# Mutating a minibinder against a bacterial antibiotic acetyltransferase

The target is a bacterial antibiotic acetyltransferase.

Target sequence: MLFRARVCIGRFCAIAAGVRFLLPGANHADRGPSTFPFGIFGSPWDSTIDLVLSAPSRGDTVVGNDVWLGYEALVLPGVKIGHGAVIAAASVVASDVAPYTVVAGNPARIVRRRFDDDDVDRLLRAAWWDWPAATITTHARAIMAGTPAELEQIARQIGRPTD

Starting binder sequence: VKEFKFDGEDKEYEVSDNLKSLILKDGAFVIESEDPDDSDKSVEHKVISAADASNLHSEPSYRFTFDGEKKTLKVEKIN

All structures and outcomes described here are computed predictions, and none has been checked in the laboratory.

## The binder's C-terminal strands and loops

What does S58G do to a binder whose Ser58 only grazes target Phe12?

Result: Predicted binding is about the same, and the mutation is not kept. Gly58 brushes target Arg11 and Phe12, while binder Phe66 loses its contact with target Phe3. The serine side chain probably contributes little here.

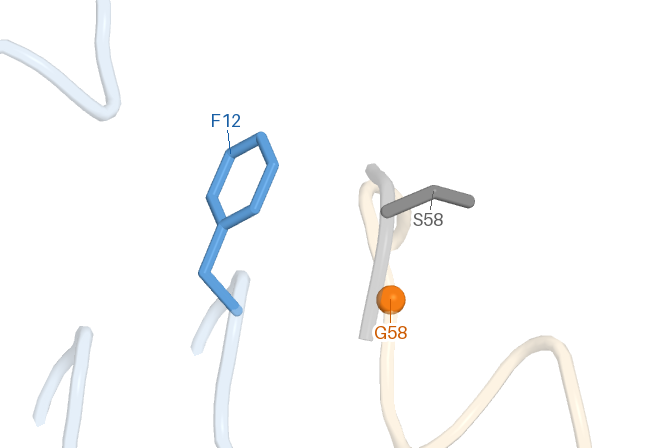
S58G beside target Phe12, with the old side chain in gray, the new residue in orange and the target in blue. In every panel, a dashed line is a polar contact in that particular model; the text follows the consensus of the predictions, so the two can differ.

Binder Glu69 sits in a loop and rests against target Leu2. What happens with E69S?

Result: The mutant is predicted to bind about as tightly as the starting design, which stays in place. Ser69 only skims target Met1, Leu2 and Phe3, and binder Phe66 again lets go of target Phe3. These contacts at the target's N-terminus seem dispensable.

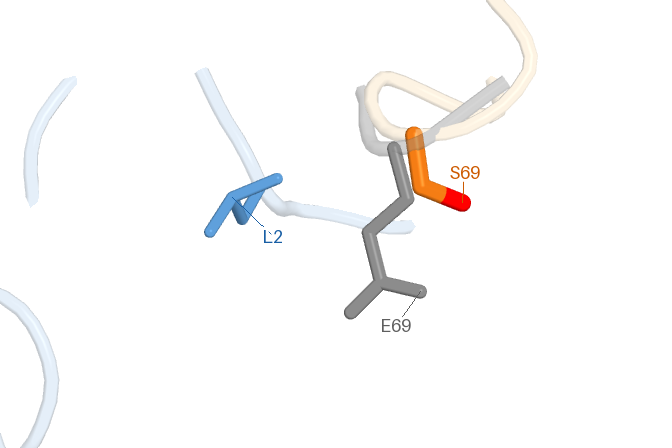
E69S beside target Leu2.

Binder Phe64 lies in a strand and shares a backbone hydrogen bond with target Val7. How does F64L fare?

Result: It is predicted to bind more weakly and is dropped. The binder cannot be placed reliably on the target, so there are no new contacts to read. Leucine can make the same backbone bond, which suggests that the ring's size or shape matters.

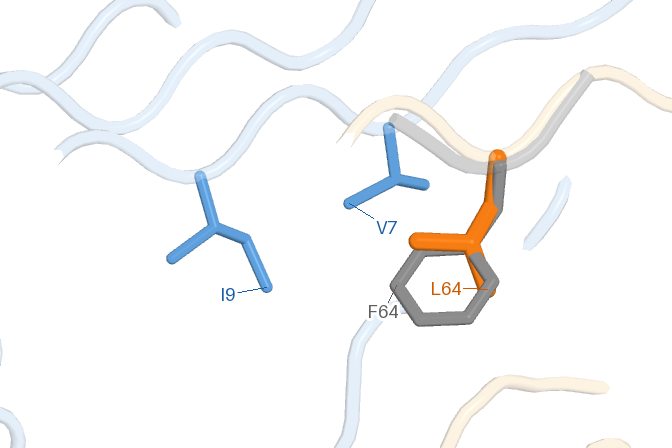
F64L with target Val7 and Ile9.

What about P60S, at a binder loop proline that lightly touches target Gly10 and Arg11?

Result: This mutant is predicted to bind more tightly and becomes the best design so far. Ser60 makes only glancing contact with target Ile9, Gly10 and Arg11. Elsewhere, binder Asp67 gains a salt bridge to target Arg4, and binder Phe66 leaves target Phe3. Removing proline's constraint on the backbone may let the adjoining strand settle better.

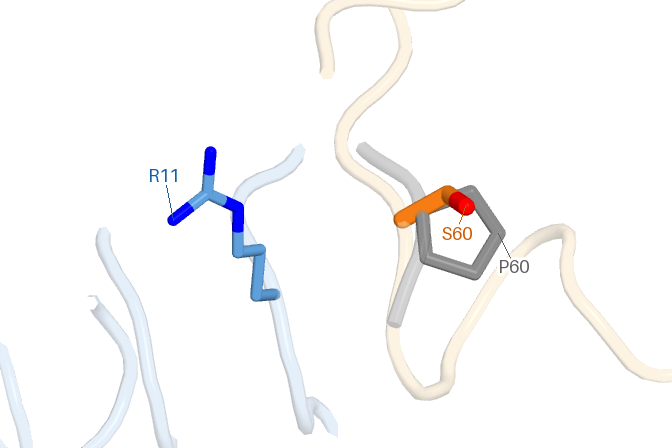
P60S beside target Arg11.

## The strands that pair with the target

Binder Asp17, in a loop, has no lasting target contact. Binder Ser21 hydrogen-bonds to target Arg20 and lies against both it and target Leu22, while binder Thr65 leans on target Arg6. What do D17F, S21E and T65E do together?

Result: The mutant is predicted to bind far more weakly, has no dependable bound position and is discarded. Glutamates near target arginines might look attractive, but opposite charges do not guarantee a fit. Losing the serine's hydrogen bond is one possible cause, though the mutations cannot be separated here.

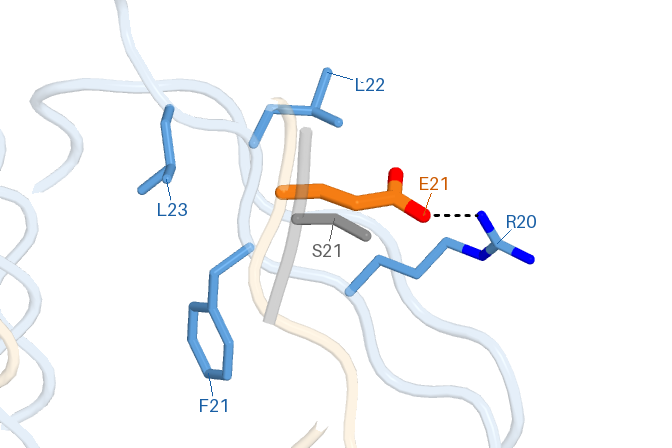
S21E with target Arg20, Phe21, Leu22 and Leu23.

Binder Lys20 pairs its backbone with target Leu23, binder Ser61 sits against target Gly10, and binder Glu69 now only grazes target Leu2 and Phe3. What comes of combining K20R, S61G and E69K?

Result: Tighter binding is predicted, and all three join P60S in the best design so far. Binder Arg20 keeps the backbone bond, while Gly61 and Lys69 hardly touch the target. Binder Leu56 and Ser58 gain backbone hydrogen bonds to target Ile15 and Cys13, respectively, and Leu56 also meets target Ala16. The Asp67 salt bridge disappears, as does binder Thr65's contact with target Arg6. The added strand pairing plausibly outweighs these losses, but no single mutation can take the credit.

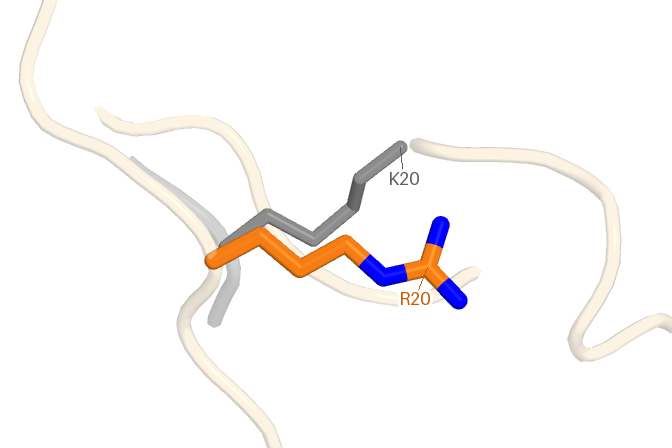
K20R, with no target residue near enough to be drawn.

Binder Ile23 lies against target Gly18 and Arg20, binder Leu56 pairs with target Ile15 and touches Ala16, and binder Phe64 pairs with target Val7. How does the design respond to I23V, L56V and F64H?

Result: It is predicted to bind far more weakly, and the mutations are left behind. No reliable complex emerges, so contacts cannot explain the loss. Two side chains shrink and a third becomes more polar, any of which could disturb hydrophobic packing.

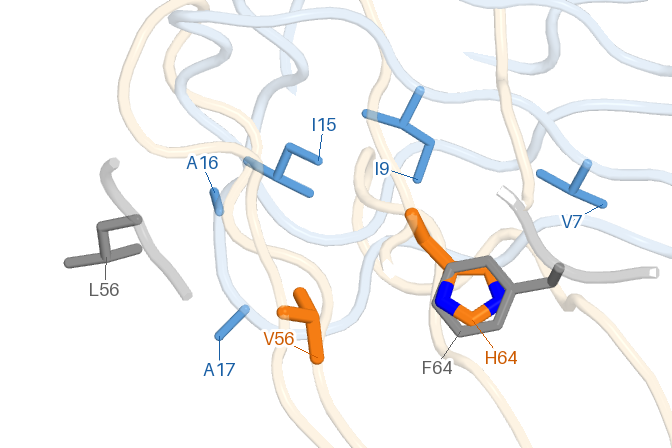
L56V and F64H overlaid on the earlier design's pose, with target Val7, Ile9, Ile15, Ala16 and Ala17.

Binder Gly61 skims target Ile9, Gly10 and Arg11. What happens when G61A adds a methyl group?

Result: Predicted binding weakens, so glycine stays. Ala61 rests on target Gly10, and binder Asn79 gains a hydrogen bond with target Arg11. However, binder Ser58 loses its backbone bond to target Cys13, and binder Leu56 leaves target Ala16. Glycine may permit a backbone shape that favors the neighboring strand's pairing, since that bond is also absent with serine at position 61.

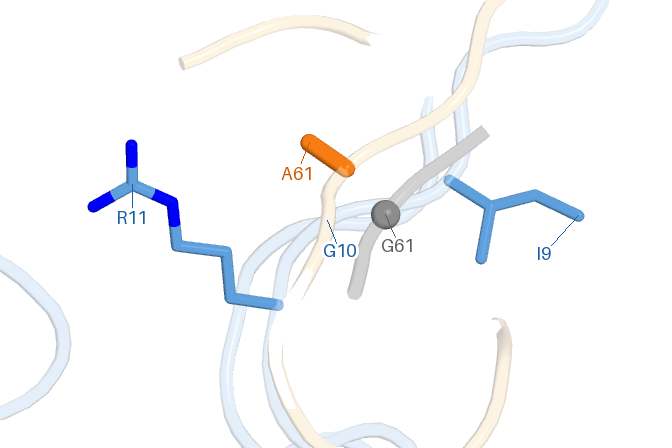
G61A with target Ile9, Gly10 and Arg11.

What does L56M change, given that binder Leu56 bonds to the backbone of target Ile15 and touches target Ala16?

Result: Predicted binding hardly moves, and leucine is retained. Met56 keeps the backbone bond but not the Ala16 contact, while binder Phe29 now reaches target Ile15. Either hydrophobic side chain appears to support the pairing.

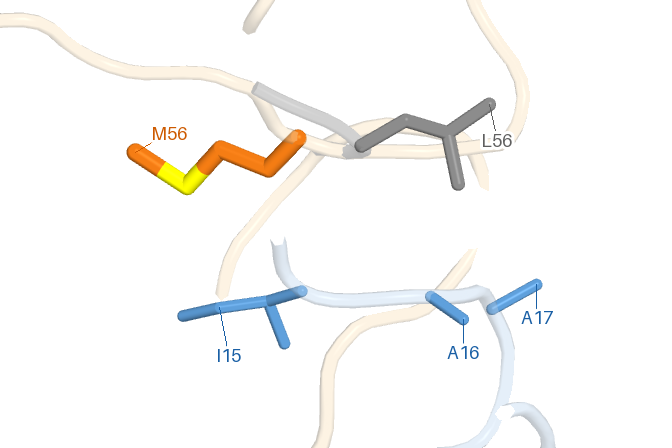
L56M with target Ile15, Ala16 and Ala17.

F64Y adds a hydroxyl to binder Phe64, the backbone partner of target Val7. What is the effect?

Result: The mutant is predicted to bind more weakly and is set aside. Tyr64 keeps the backbone bond, so the contacts do not explain the difference. A polar hydroxyl may be poorly accommodated near the hydrophobic target residues Val7 and Ile9.

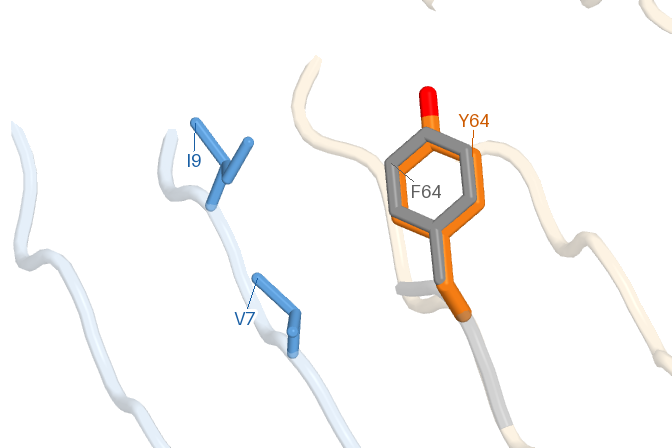
F64Y with target Val7 and Ile9.

Binder Ser21 hydrogen-bonds to target Arg20 and touches target Leu22, binder loop residue Asn55 has no stable contact, and binder Phe64 pairs with target Val7. What follows from S21W, N55Y and F64A?

Result: Far weaker binding is predicted, and none of the three is kept. Trp21 still touches target Arg20 and Leu22 but lacks the hydrogen bond, and binder Glu32 loses its salt bridge to that arginine. Ala64 keeps its backbone bond. Tyr55 spreads over target Ala14, Ile15 and Ala16 and hydrogen-bonds to target Trp68, while binder Ser54 pairs with target Ala17. These gains apparently cannot offset the lost polar contacts, the missing ring at position 64, or both.

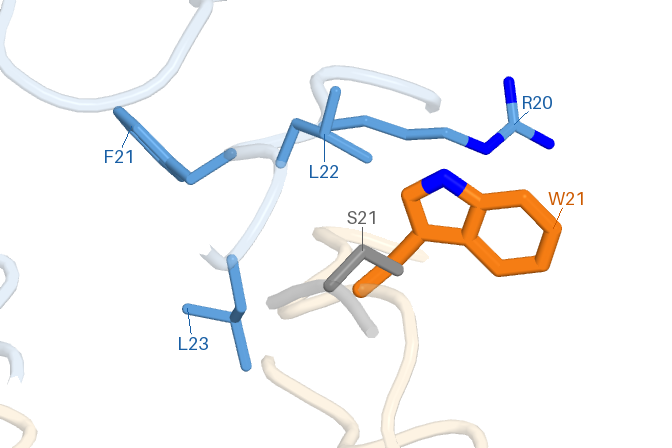
S21W with target Arg20, Phe21, Leu22 and Leu23.

## Side chains along the paired strands

Binder Arg63 lies against target Arg6 and Cys8, bringing like charges close together. How does R63M compare?

Result: It is predicted to bind about equally well, so Arg63 remains. Met63 touches the same residues without the charge. Binder Asn55 gains a hydrogen bond to the backbone of target Ala17, and binder Leu56 slips off target Ala16. The apparent repulsion probably costs little.

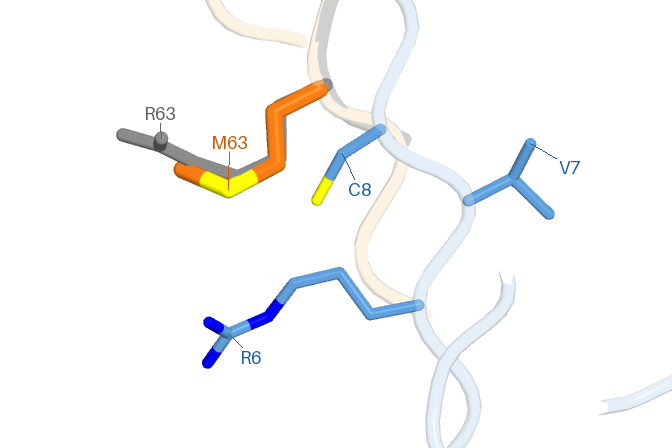
R63M with target Arg6, Val7 and Cys8.

Binder Leu22 nestles against target Val7 and Phe21 and pairs with the latter's backbone. What does L22I do?

Result: Predicted binding is essentially unchanged, and leucine stays. Ile22 preserves these contacts. Binder Asn55 engages target Ala16 and Ala17, binder Phe64 settles against target Val7, and binder Leu56 leaves target Ala16. The site seems to accept either branching pattern in an aliphatic side chain of this size.

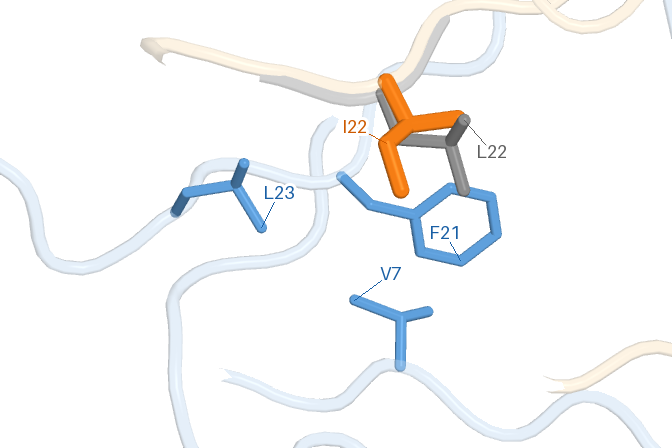
L22I with target Val7, Phe21 and Leu23.

S21A removes the hydroxyl from binder Ser21, which hydrogen-bonds to target Arg20 and also touches target Leu22. How does the mutant fare?

Result: It is predicted to bind far more weakly and is rejected. Ala21 holds no steady contact with the target, and binder Leu56 loses touch with target Ala16. Because this mutation comes alone, it points to the serine hydroxyl as important, probably for holding target Arg20 in place. That also fits the outcomes of the mutants containing S21E and S21W.

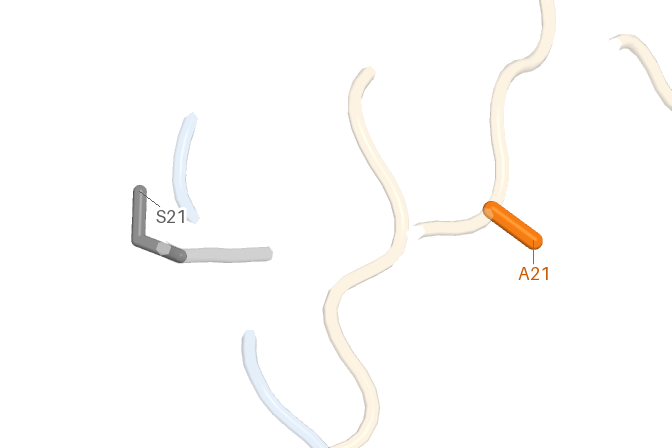
S21A, with the old binder overlaid on the new pose and no target residue near enough to be drawn.

Binder Phe64 and Phe66 pair with the backbones of target Val7 and Ala5, respectively, and binder Asp67 grazes target Phe3. What happens with F64L, F66V and D67T?

Result: The combination is predicted to bind far more weakly and is not carried forward. The backbone bonds survive, Thr67 brushes target Leu2 and Phe3, and binder Asn55 replaces Leu56 against target Ala16. These contacts do not account for the drop. Lost aromatic bulk is a plausible cause, consistent with F64L alone, but each mutation's share is unknown.

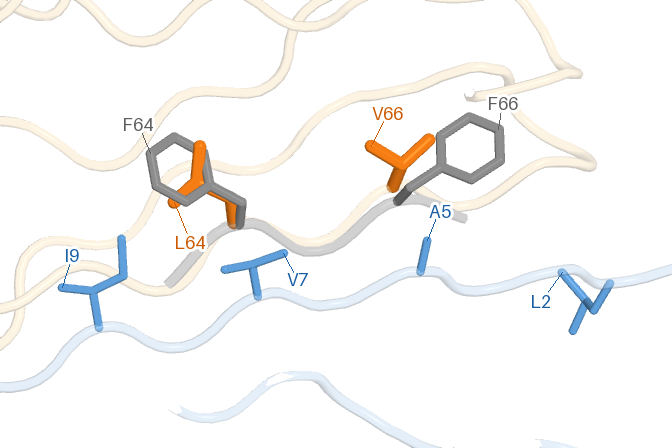
F66V and F64L with target Leu2, Ala5, Val7 and Ile9.

What if L22Y puts an aromatic ring where binder Leu22 meets target Val7 and Phe21?

Result: Predicted binding is far weaker, so leucine is kept. Tyr22 retains the old contacts and also reaches target Leu23, while binder Phe29 meets target Phe21. Yet binder Ser58 loses its backbone bond to target Cys13, and binder Leu56 leaves target Ala16. Unlike isoleucine, tyrosine may be too bulky or polar to fit without shifting the binder.

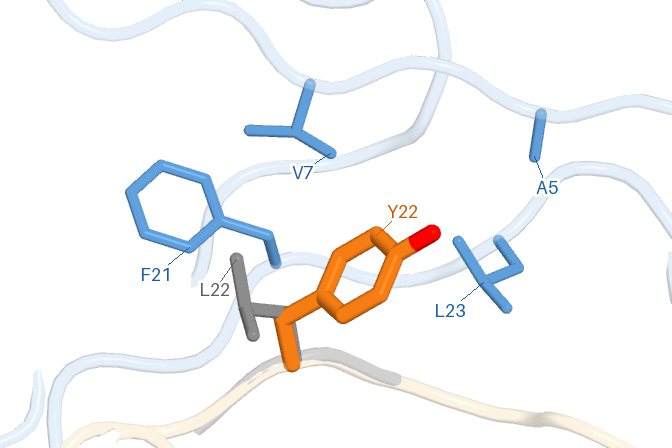
L22Y with target Ala5, Val7, Phe21 and Leu23.

Binder Leu24 touches target Ile15 and Ala16 and forms backbone hydrogen bonds with target Gly18 and Val19. What is the effect of L24F?

Result: The mutant is predicted to bind more tightly and becomes the best design so far. Phe24 keeps the backbone bonds and the Ile15 contact. Both it and binder Leu56 give up target Ala16, which binder Asn55 now touches while hydrogen-bonding to the backbone of target Ala17. Since Asn55 does this in mutants with no predicted gain, the ring's fit against target Ile15 is the likelier explanation.

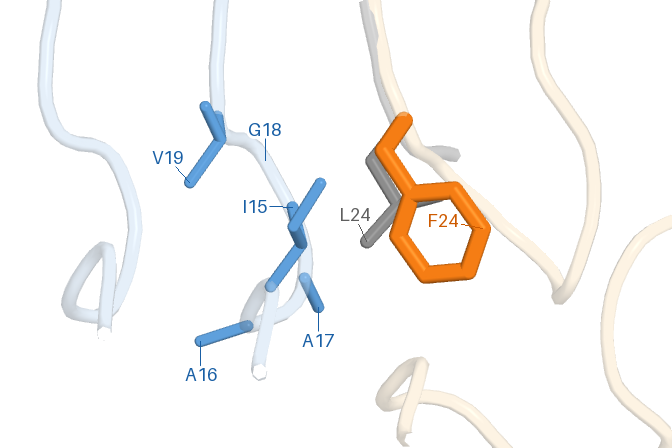
L24F with target Ile15, Ala16, Ala17, Gly18 and Val19.

## The whole interface

The best design overall carries K20R, L24F, P60S, S61G and E69K. It is predicted to bind far more tightly than the starting design, and its interface is modelled with confidence.

Final binder sequence: VKEFKFDGEDKEYEVSDNLRSLIFKDGAFVIESEDPDDSDKSVEHKVISAADASNLHSESGYRFTFDGKKKTLKVEKIN

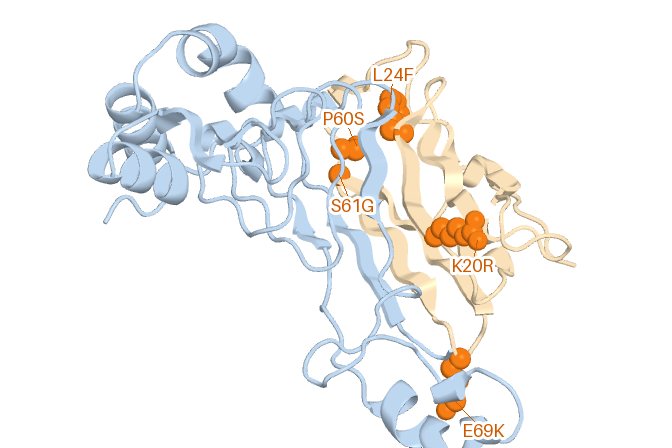
The final complex, with the target in pale blue, the binder in pale orange and the side chains that differ from the start as orange spheres.

What does this target want from a binder?

The predictions favor backbone pairing along the target's strands. Binder positions 20, 22 and 24 pair with the target stretch from Gly18 to Leu23, positions 56 and 58 with target Phe12, Cys13 and Ile15, and positions 62, 64, 66 and 68 with the target stretch from Phe3 to Ile9.

Pairing alone appears insufficient. On the binder, the predictions favor serine at 21, which joins Glu32 in holding target Arg20, along with leucine or isoleucine at 22 and phenylalanine at both 24 and 64. They prefer serine to proline at 60 and glycine to alanine at 61. Methionine is tolerated at 56 and 63, as are glycine at 58 and serine at 69 in the starting design.

They argue against removing the hydroxyl of binder Ser21, placing tyrosine at 22, or making position 64 smaller or more polar. Added contacts are no guarantee of tighter predicted binding, especially when strand pairing or the polar contacts with target Arg20 are lost in exchange.